# Variants of a minibinder against a lipocalin-like protein

The target is a lipocalin-like domain-containing protein from Bacteroidota.

Target sequence: MNRFYTLIILFFAGLSFTANAQTDVTLQNCTKYLEPGFISDGQQYKALLSGGEVAEFHTTFYANNYYRIVGATGKMEKNVIFSIYDEENHLLFSNKDHQNSPYWDFQFTNSINCTIEAKLNQKEVTSGFVLLLIGFKQ

Starting binder sequence: PTLTVTVTDLDQDGDERTRIVDVELPDEASDIEVIIAWNPDLGAVVVITYYLDEDGEWQVKTVDLN

Predicted structure:
Amino acid sequence: MNRFYTLIILFFAGLSFTANAQTDVTLQNCTKYLEPGFISDGQQYKALLSGGEVAEFHTTFYANNYYRIVGATGKMEKNVIFSIYDEENHLLFSNKDHQNSPYWDFQFTNSINCTIEAKLNQKEVTSGFVLLLIGFKQ
Amino acid sequence: PTLTVTVTDLDQDGDERTRIVDVELPDEASDIEVIIAWNPDLGAVVVITYYLDEDGEWQVKTVDLN
Repeated sequence: MNRFYTLIILFFAGLSFTANAQTDVTLQNCTKYLEPGFISDGQQYKALLSGGEVAEFHTTFYANNYYRIVGATGKMEKNVIFSIYDEENHLLFSNKDHQNSPYWDFQFTNSINCTIEAKLNQKEVTSGFVLLLIGFKQ
Repeated sequence: PTLTVTVTDLDQDGDERTRIVDVELPDEASDIEVIIAWNPDLGAVVVITYYLDEDGEWQVKTVDLN
């Protein structure tokens, strides 16, 4: 019984160090955009995109919280278009309608399940990494 | 009926300001949800009201406060 346990410990120890290092670098690149008041939810969506490709992730926004959503390509510029949809694919908000501004703060009166789509502003960037950060405060 | 949304933020001098948004909804509107979006650098506030109409279809009304 102990043979399996010993192998798992060694394998996880190596992977944990590598994963933590990548996470820390990504957070350091973007977490300043959540300061001073927003705490990262610890989730980062990073995708390598080209052309009109769209990255998706699903999240729930809860009532009684304030949120900040940041879209970045390494610097917080107007290079990411992000759009928030409900469960039935109704568009609720897009920064495209607001000069592609890279961050927006949100408050929801009810908890809502959303899909957030992120893509490059092709007028500025034709390919590259896209980062989304979500921070919250009460 | 009228939904009244009160938005309190800071002006460019750092002083509190309160603005009231009246959103007209049909009498049969249900499952009403409000999303307030804010960008401090633009000074932009957006009030998004989301509801079911009498046919069971979701509708959205958006009001930009500057």

Every structure and binding outcome described here is a computed prediction, not a measurement.

## The pairing strand and its flanking loops

How does I36H affect the binder compared with the starting baseline? It probably matches the baseline. Isoleucine and histidine both form a backbone hydrogen bond with target Q107, so the strand pairing survives. Binder W38 and N39 add hydrogen bonds to target D105 and Y103, without evident benefit.

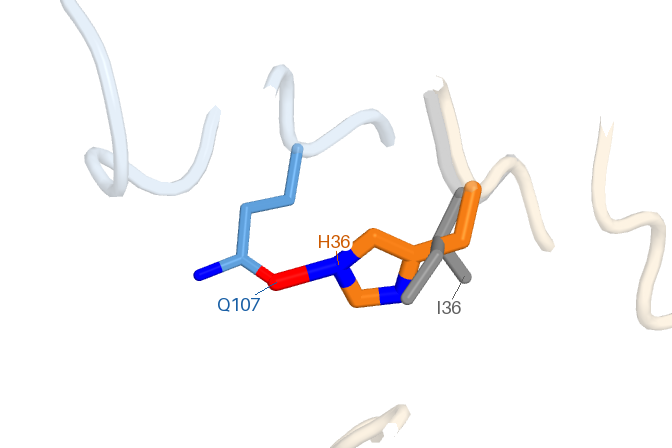
I36H beside target Q107, with the old side chain gray, the new one orange and the target residue blue. Only one of the repeated predictions is pictured each time, with dashes for its possible hydrogen bonds; the text counts only contacts that most of the models share.

Does L42Y favor binding or disfavor it? Neither, the prediction suggests. Binder L42 rests against target W104, whereas tyrosine only grazes target K78 and S101. Binder A44 also loses contact with W104, so these two contacts appear dispensable.

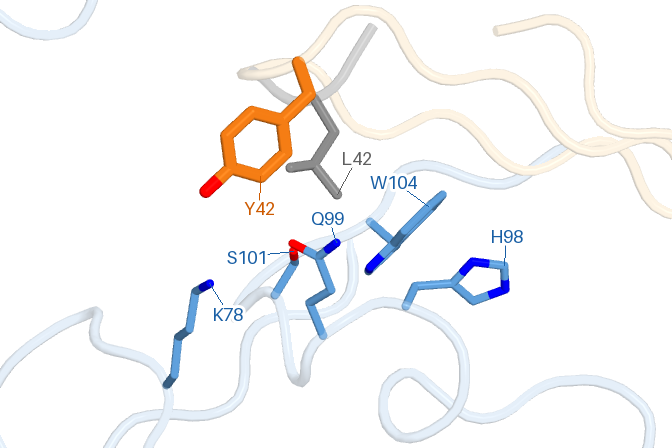
L42Y with target K78, H98, Q99, S101 and W104.

Does binding rise after I35S? No, predicted binding falls sharply. Binder I35 nestles against target L92 and F108, while the serine variant cannot be placed reliably on the target. A small polar side chain probably covers this hydrophobic patch poorly.

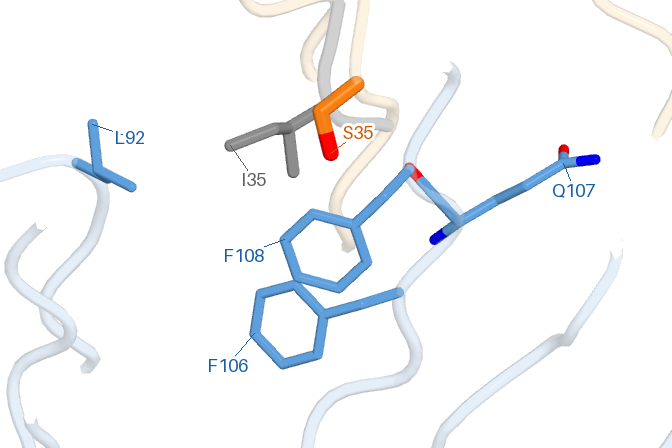
I35S overlaid on the baseline pose, near target L92, F106 and F108.

Is I35Y favorable or unfavorable for binding? It is predicted to be strongly unfavorable, again leaving no dependable binding pose. Tyrosine offers ample nonpolar surface, but its rigid ring may fit against target L92 and F108 less well than branched isoleucine.

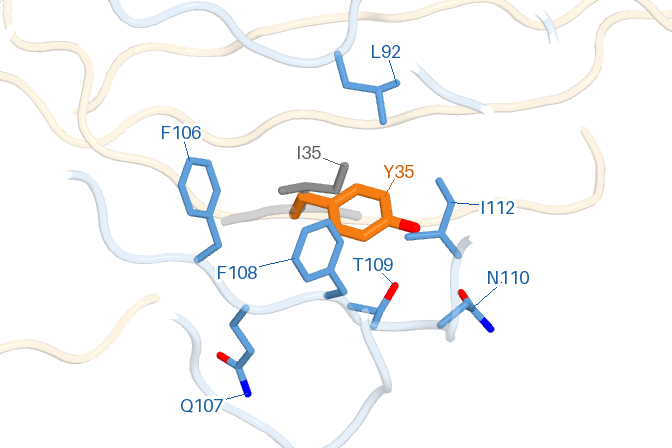
I35Y overlaid on the baseline pose, near target L92, F106, F108 and I112.

Does the D41A variant enhance binding? No, predicted binding is essentially unaltered. Binder D41, in a loop, lies against target Y103 and hydrogen bonds to it, while alanine hardly reaches it. Those bonds may be worth little because water can replace them.

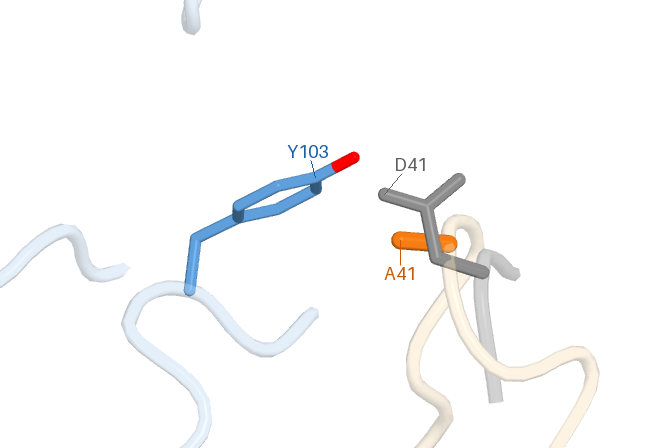
D41A beside target Y103.

Does D41W damage the interface? No, binding is expected to hold. Tryptophan trades the hydrogen bonds to target Y103 for packing against target M76 and Y103. Small, acidic and bulky side chains thus fare about equally here.

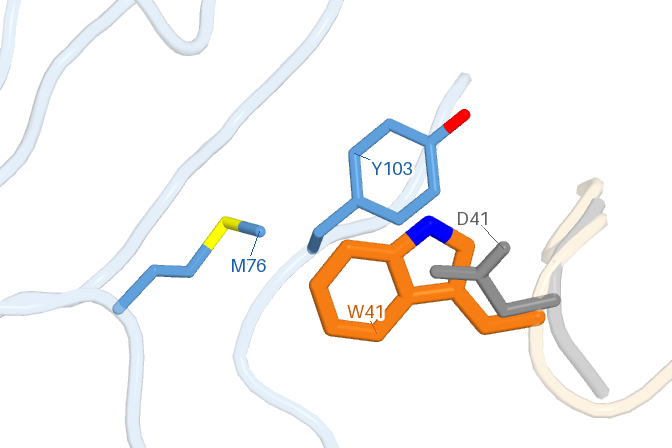
D41W with target M76 and Y103.

How does I36Q compare with the baseline? It probably underperforms by a wide margin. Binder I36 pairs with target Q107 through its backbone, but the glutamine variant has no trustworthy pose. Since glutamine could make the same bond and histidine is tolerated, the contacts do not explain this.

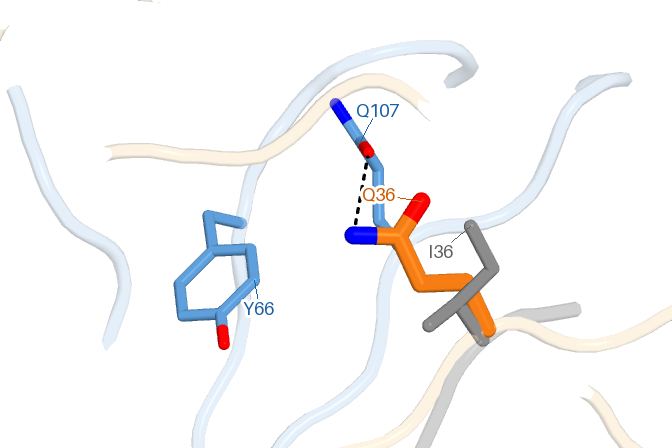
I36Q with target Y66 and Q107.

Does I32N help binding or hinder it? Neither, according to the prediction. Binder I32, in the loop before the pairing strand, only brushes target N110, and asparagine makes no lasting contact. There seems to be little to lose.

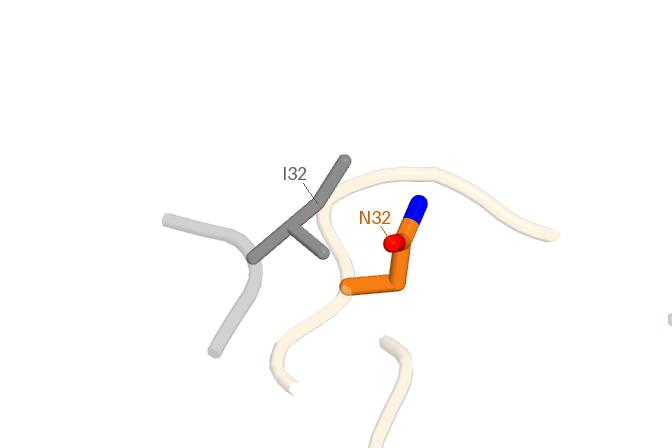
I32N, with no target residue close enough to be drawn.

Does binding rise after I32F? No, it is predicted to fall steeply, and the binder's placement becomes uncertain. Isoleucine's faint contact with target N110 cannot account for this. The larger ring might disturb the binder's own loop.

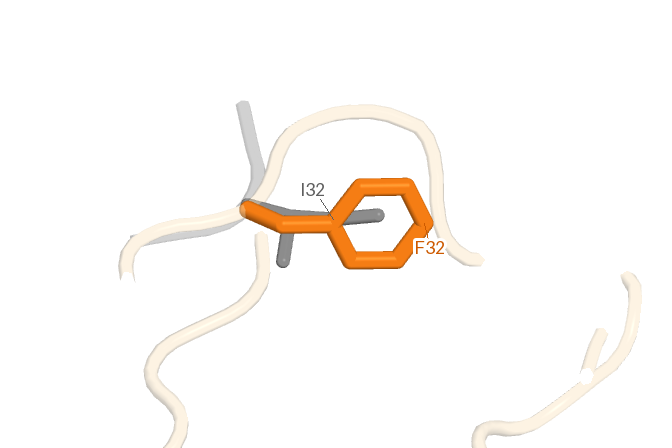
I32F overlaid on the baseline pose, with no target residue close enough to be drawn.

Does W38S favor or disfavor binding? It favors predicted binding and becomes the new baseline. Serine gives up tryptophan's packing against target D105 but keeps the backbone hydrogen bond to it. The pose shifts: binder N39 gains a hydrogen bond to target Y103, and binder Y50 leaves target D86. Removing bulk may let the strand settle more comfortably.

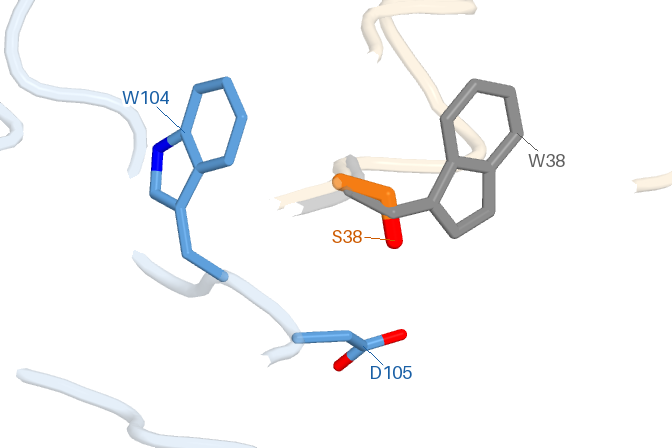
W38S with target W104 and D105.

With binder S38 in place, does I35Y enhance binding? No, it reduces predicted binding. This time tyrosine sits against target L92, F108 and I112, but binder V34 loses its backbone pairing and packing with target T109. The ring may pry that end of the strand away.

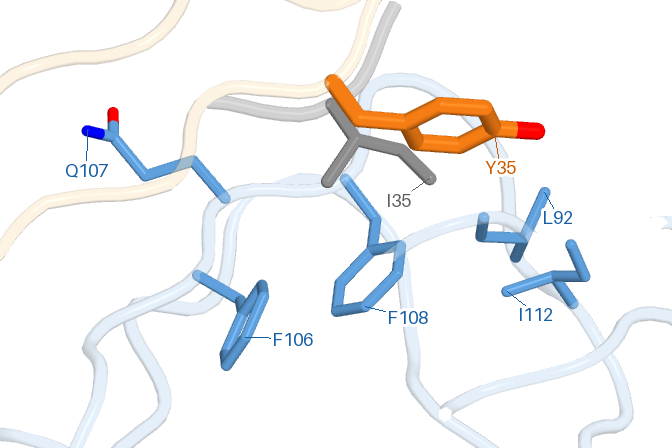
I35Y with target L92, F106, Q107, F108 and I112.

## The sheet face and its edge

Does Y50I damage the interface? No, it is predicted to benefit binding, and it joins W38S in the baseline. On the binder's fourth strand, Y50 hydrogen bonds to the backbone of target L91 and leans on target L92. Isoleucine keeps only the L92 contact, which suggests that a compact hydrophobic side chain suits this spot better than a long one with a polar tip.

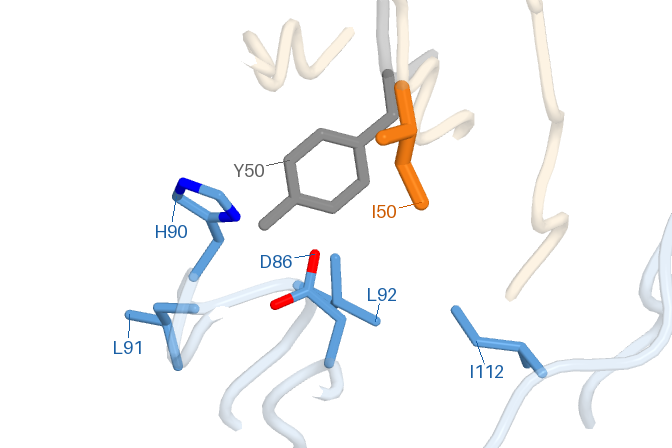
Y50I with target D86, H90, L91, L92 and I112.

How does D64Y fare against this baseline? It probably matches it. Binder D64, on the fifth strand, skims target H98, and tyrosine makes fuller contact with that ring. The extra packing brings no clear advantage, so aspartate stays.

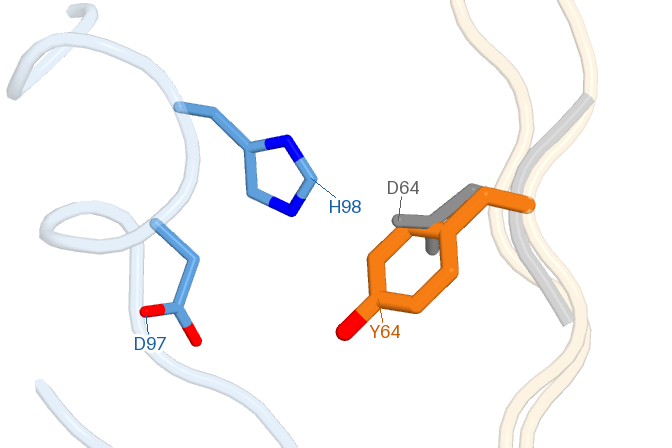
D64Y with target D97 and H98.

Does A37E favor binding or disfavor it? Neither, it seems from the model. Binder A37 touches target F93, W104 and F106, and glutamate retains F93 and F106. Elsewhere, binder L10 gains contact with target K137 while binder I50 loses target L92. Such exchanges may balance out, though a charge among aromatic rings would ordinarily be costly.

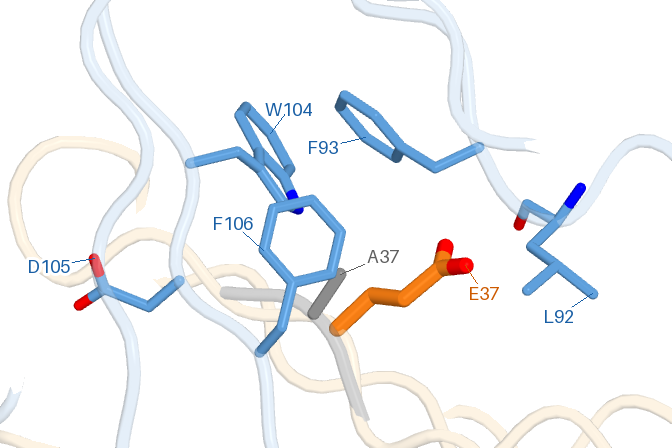
A37E with target L92, F93, W104, D105 and F106.

Does binding rise after the reversal S38W? No, predicted binding drops far below the baseline. Serine pairs with the backbone of target D105, whereas the restored tryptophan finds no stable contact. The pose moves, separating binder I35 from target L92 and binder N39 from target Y103. This again suggests that the smaller residue seats the strand better.

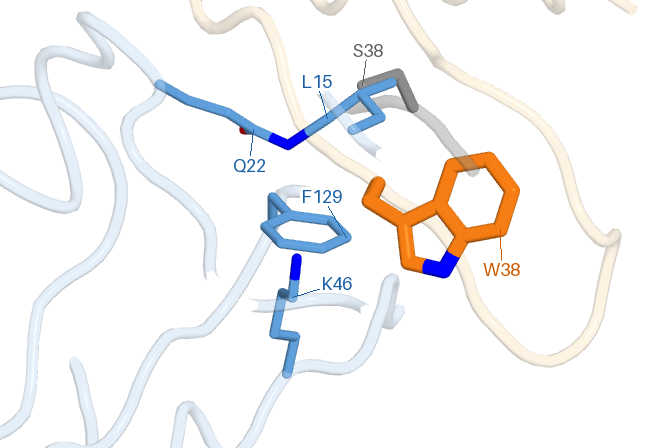
S38W with the earlier binder overlaid on the new pose, near target L15, Q22, K46 and F129.

Is W58V favorable or unfavorable for binding? It is predicted to be favorable and is carried into the baseline. Tryptophan and valine both meet target H90 from the binder's fifth strand, so the contacts leave the gain unexplained. Valine's general preference for β-strands may contribute.

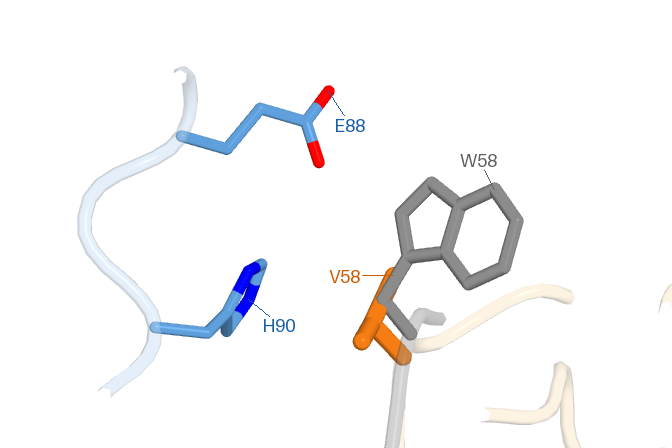
W58V with target E88 and H90.

Does the V46M variant enhance binding? No, modelled binding is about the same, and valine stays. Binder V46, on the fourth strand, contacts target W104, and the longer methionine also reaches target F93 and H98. Binder A37 loses its own contact with W104, which may offset the gain.

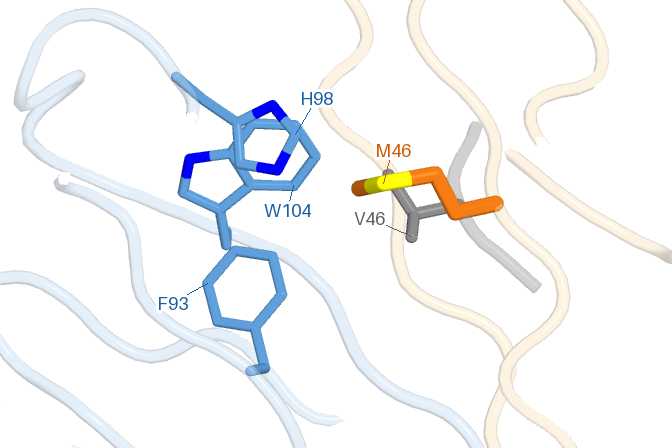
V46M with target F93, H98 and W104.

## The interface as a whole

Which design comes out best? It is W38S/Y50I/W58V, which is predicted to bind far better than the start and has a confidently modelled interface.

Final binder sequence: PTLTVTVTDLDQDGDERTRIVDVELPDEASDIEVIIASNPDLGAVVVITIYLDEDGEVQVKTVDLN

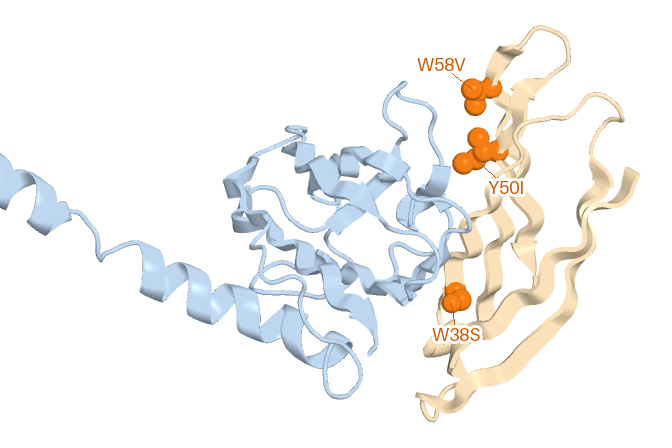
The final complex, with the target pale blue, the binder pale orange and the side chains of W38S/Y50I/W58V as orange spheres.

What does this target want from a binder? The predictions favor a paired strand, with binder V34, I36 and S38 bonded backbone to backbone with target T109, Q107 and D105. Hydrophobic side chains accompany it: binder I35 covers target L92 and F108, and binder A37 lies among target F93, W104 and F106. Binder N39 hydrogen bonds to target Y103, and binder L10 meets target F38, Y66 and K137, though no variant changes either position.

The favored binder side chains are compact: isoleucine at 35 and 50, valine at 58, and serine at 38, which also hydrogen bonds to target Y66 in the final model. Positions 37, 41, 42, 46 and 64 tolerate the changes tried, but larger side chains there bring no predicted gain.

The predictions argue against serine or tyrosine at 35, tryptophan at 38, glutamine at 36 and phenylalanine at 32. Overall, they favor preserving the strand pairing and trimming bulky aromatics at 38, 50 and 58 over reaching for extra contacts.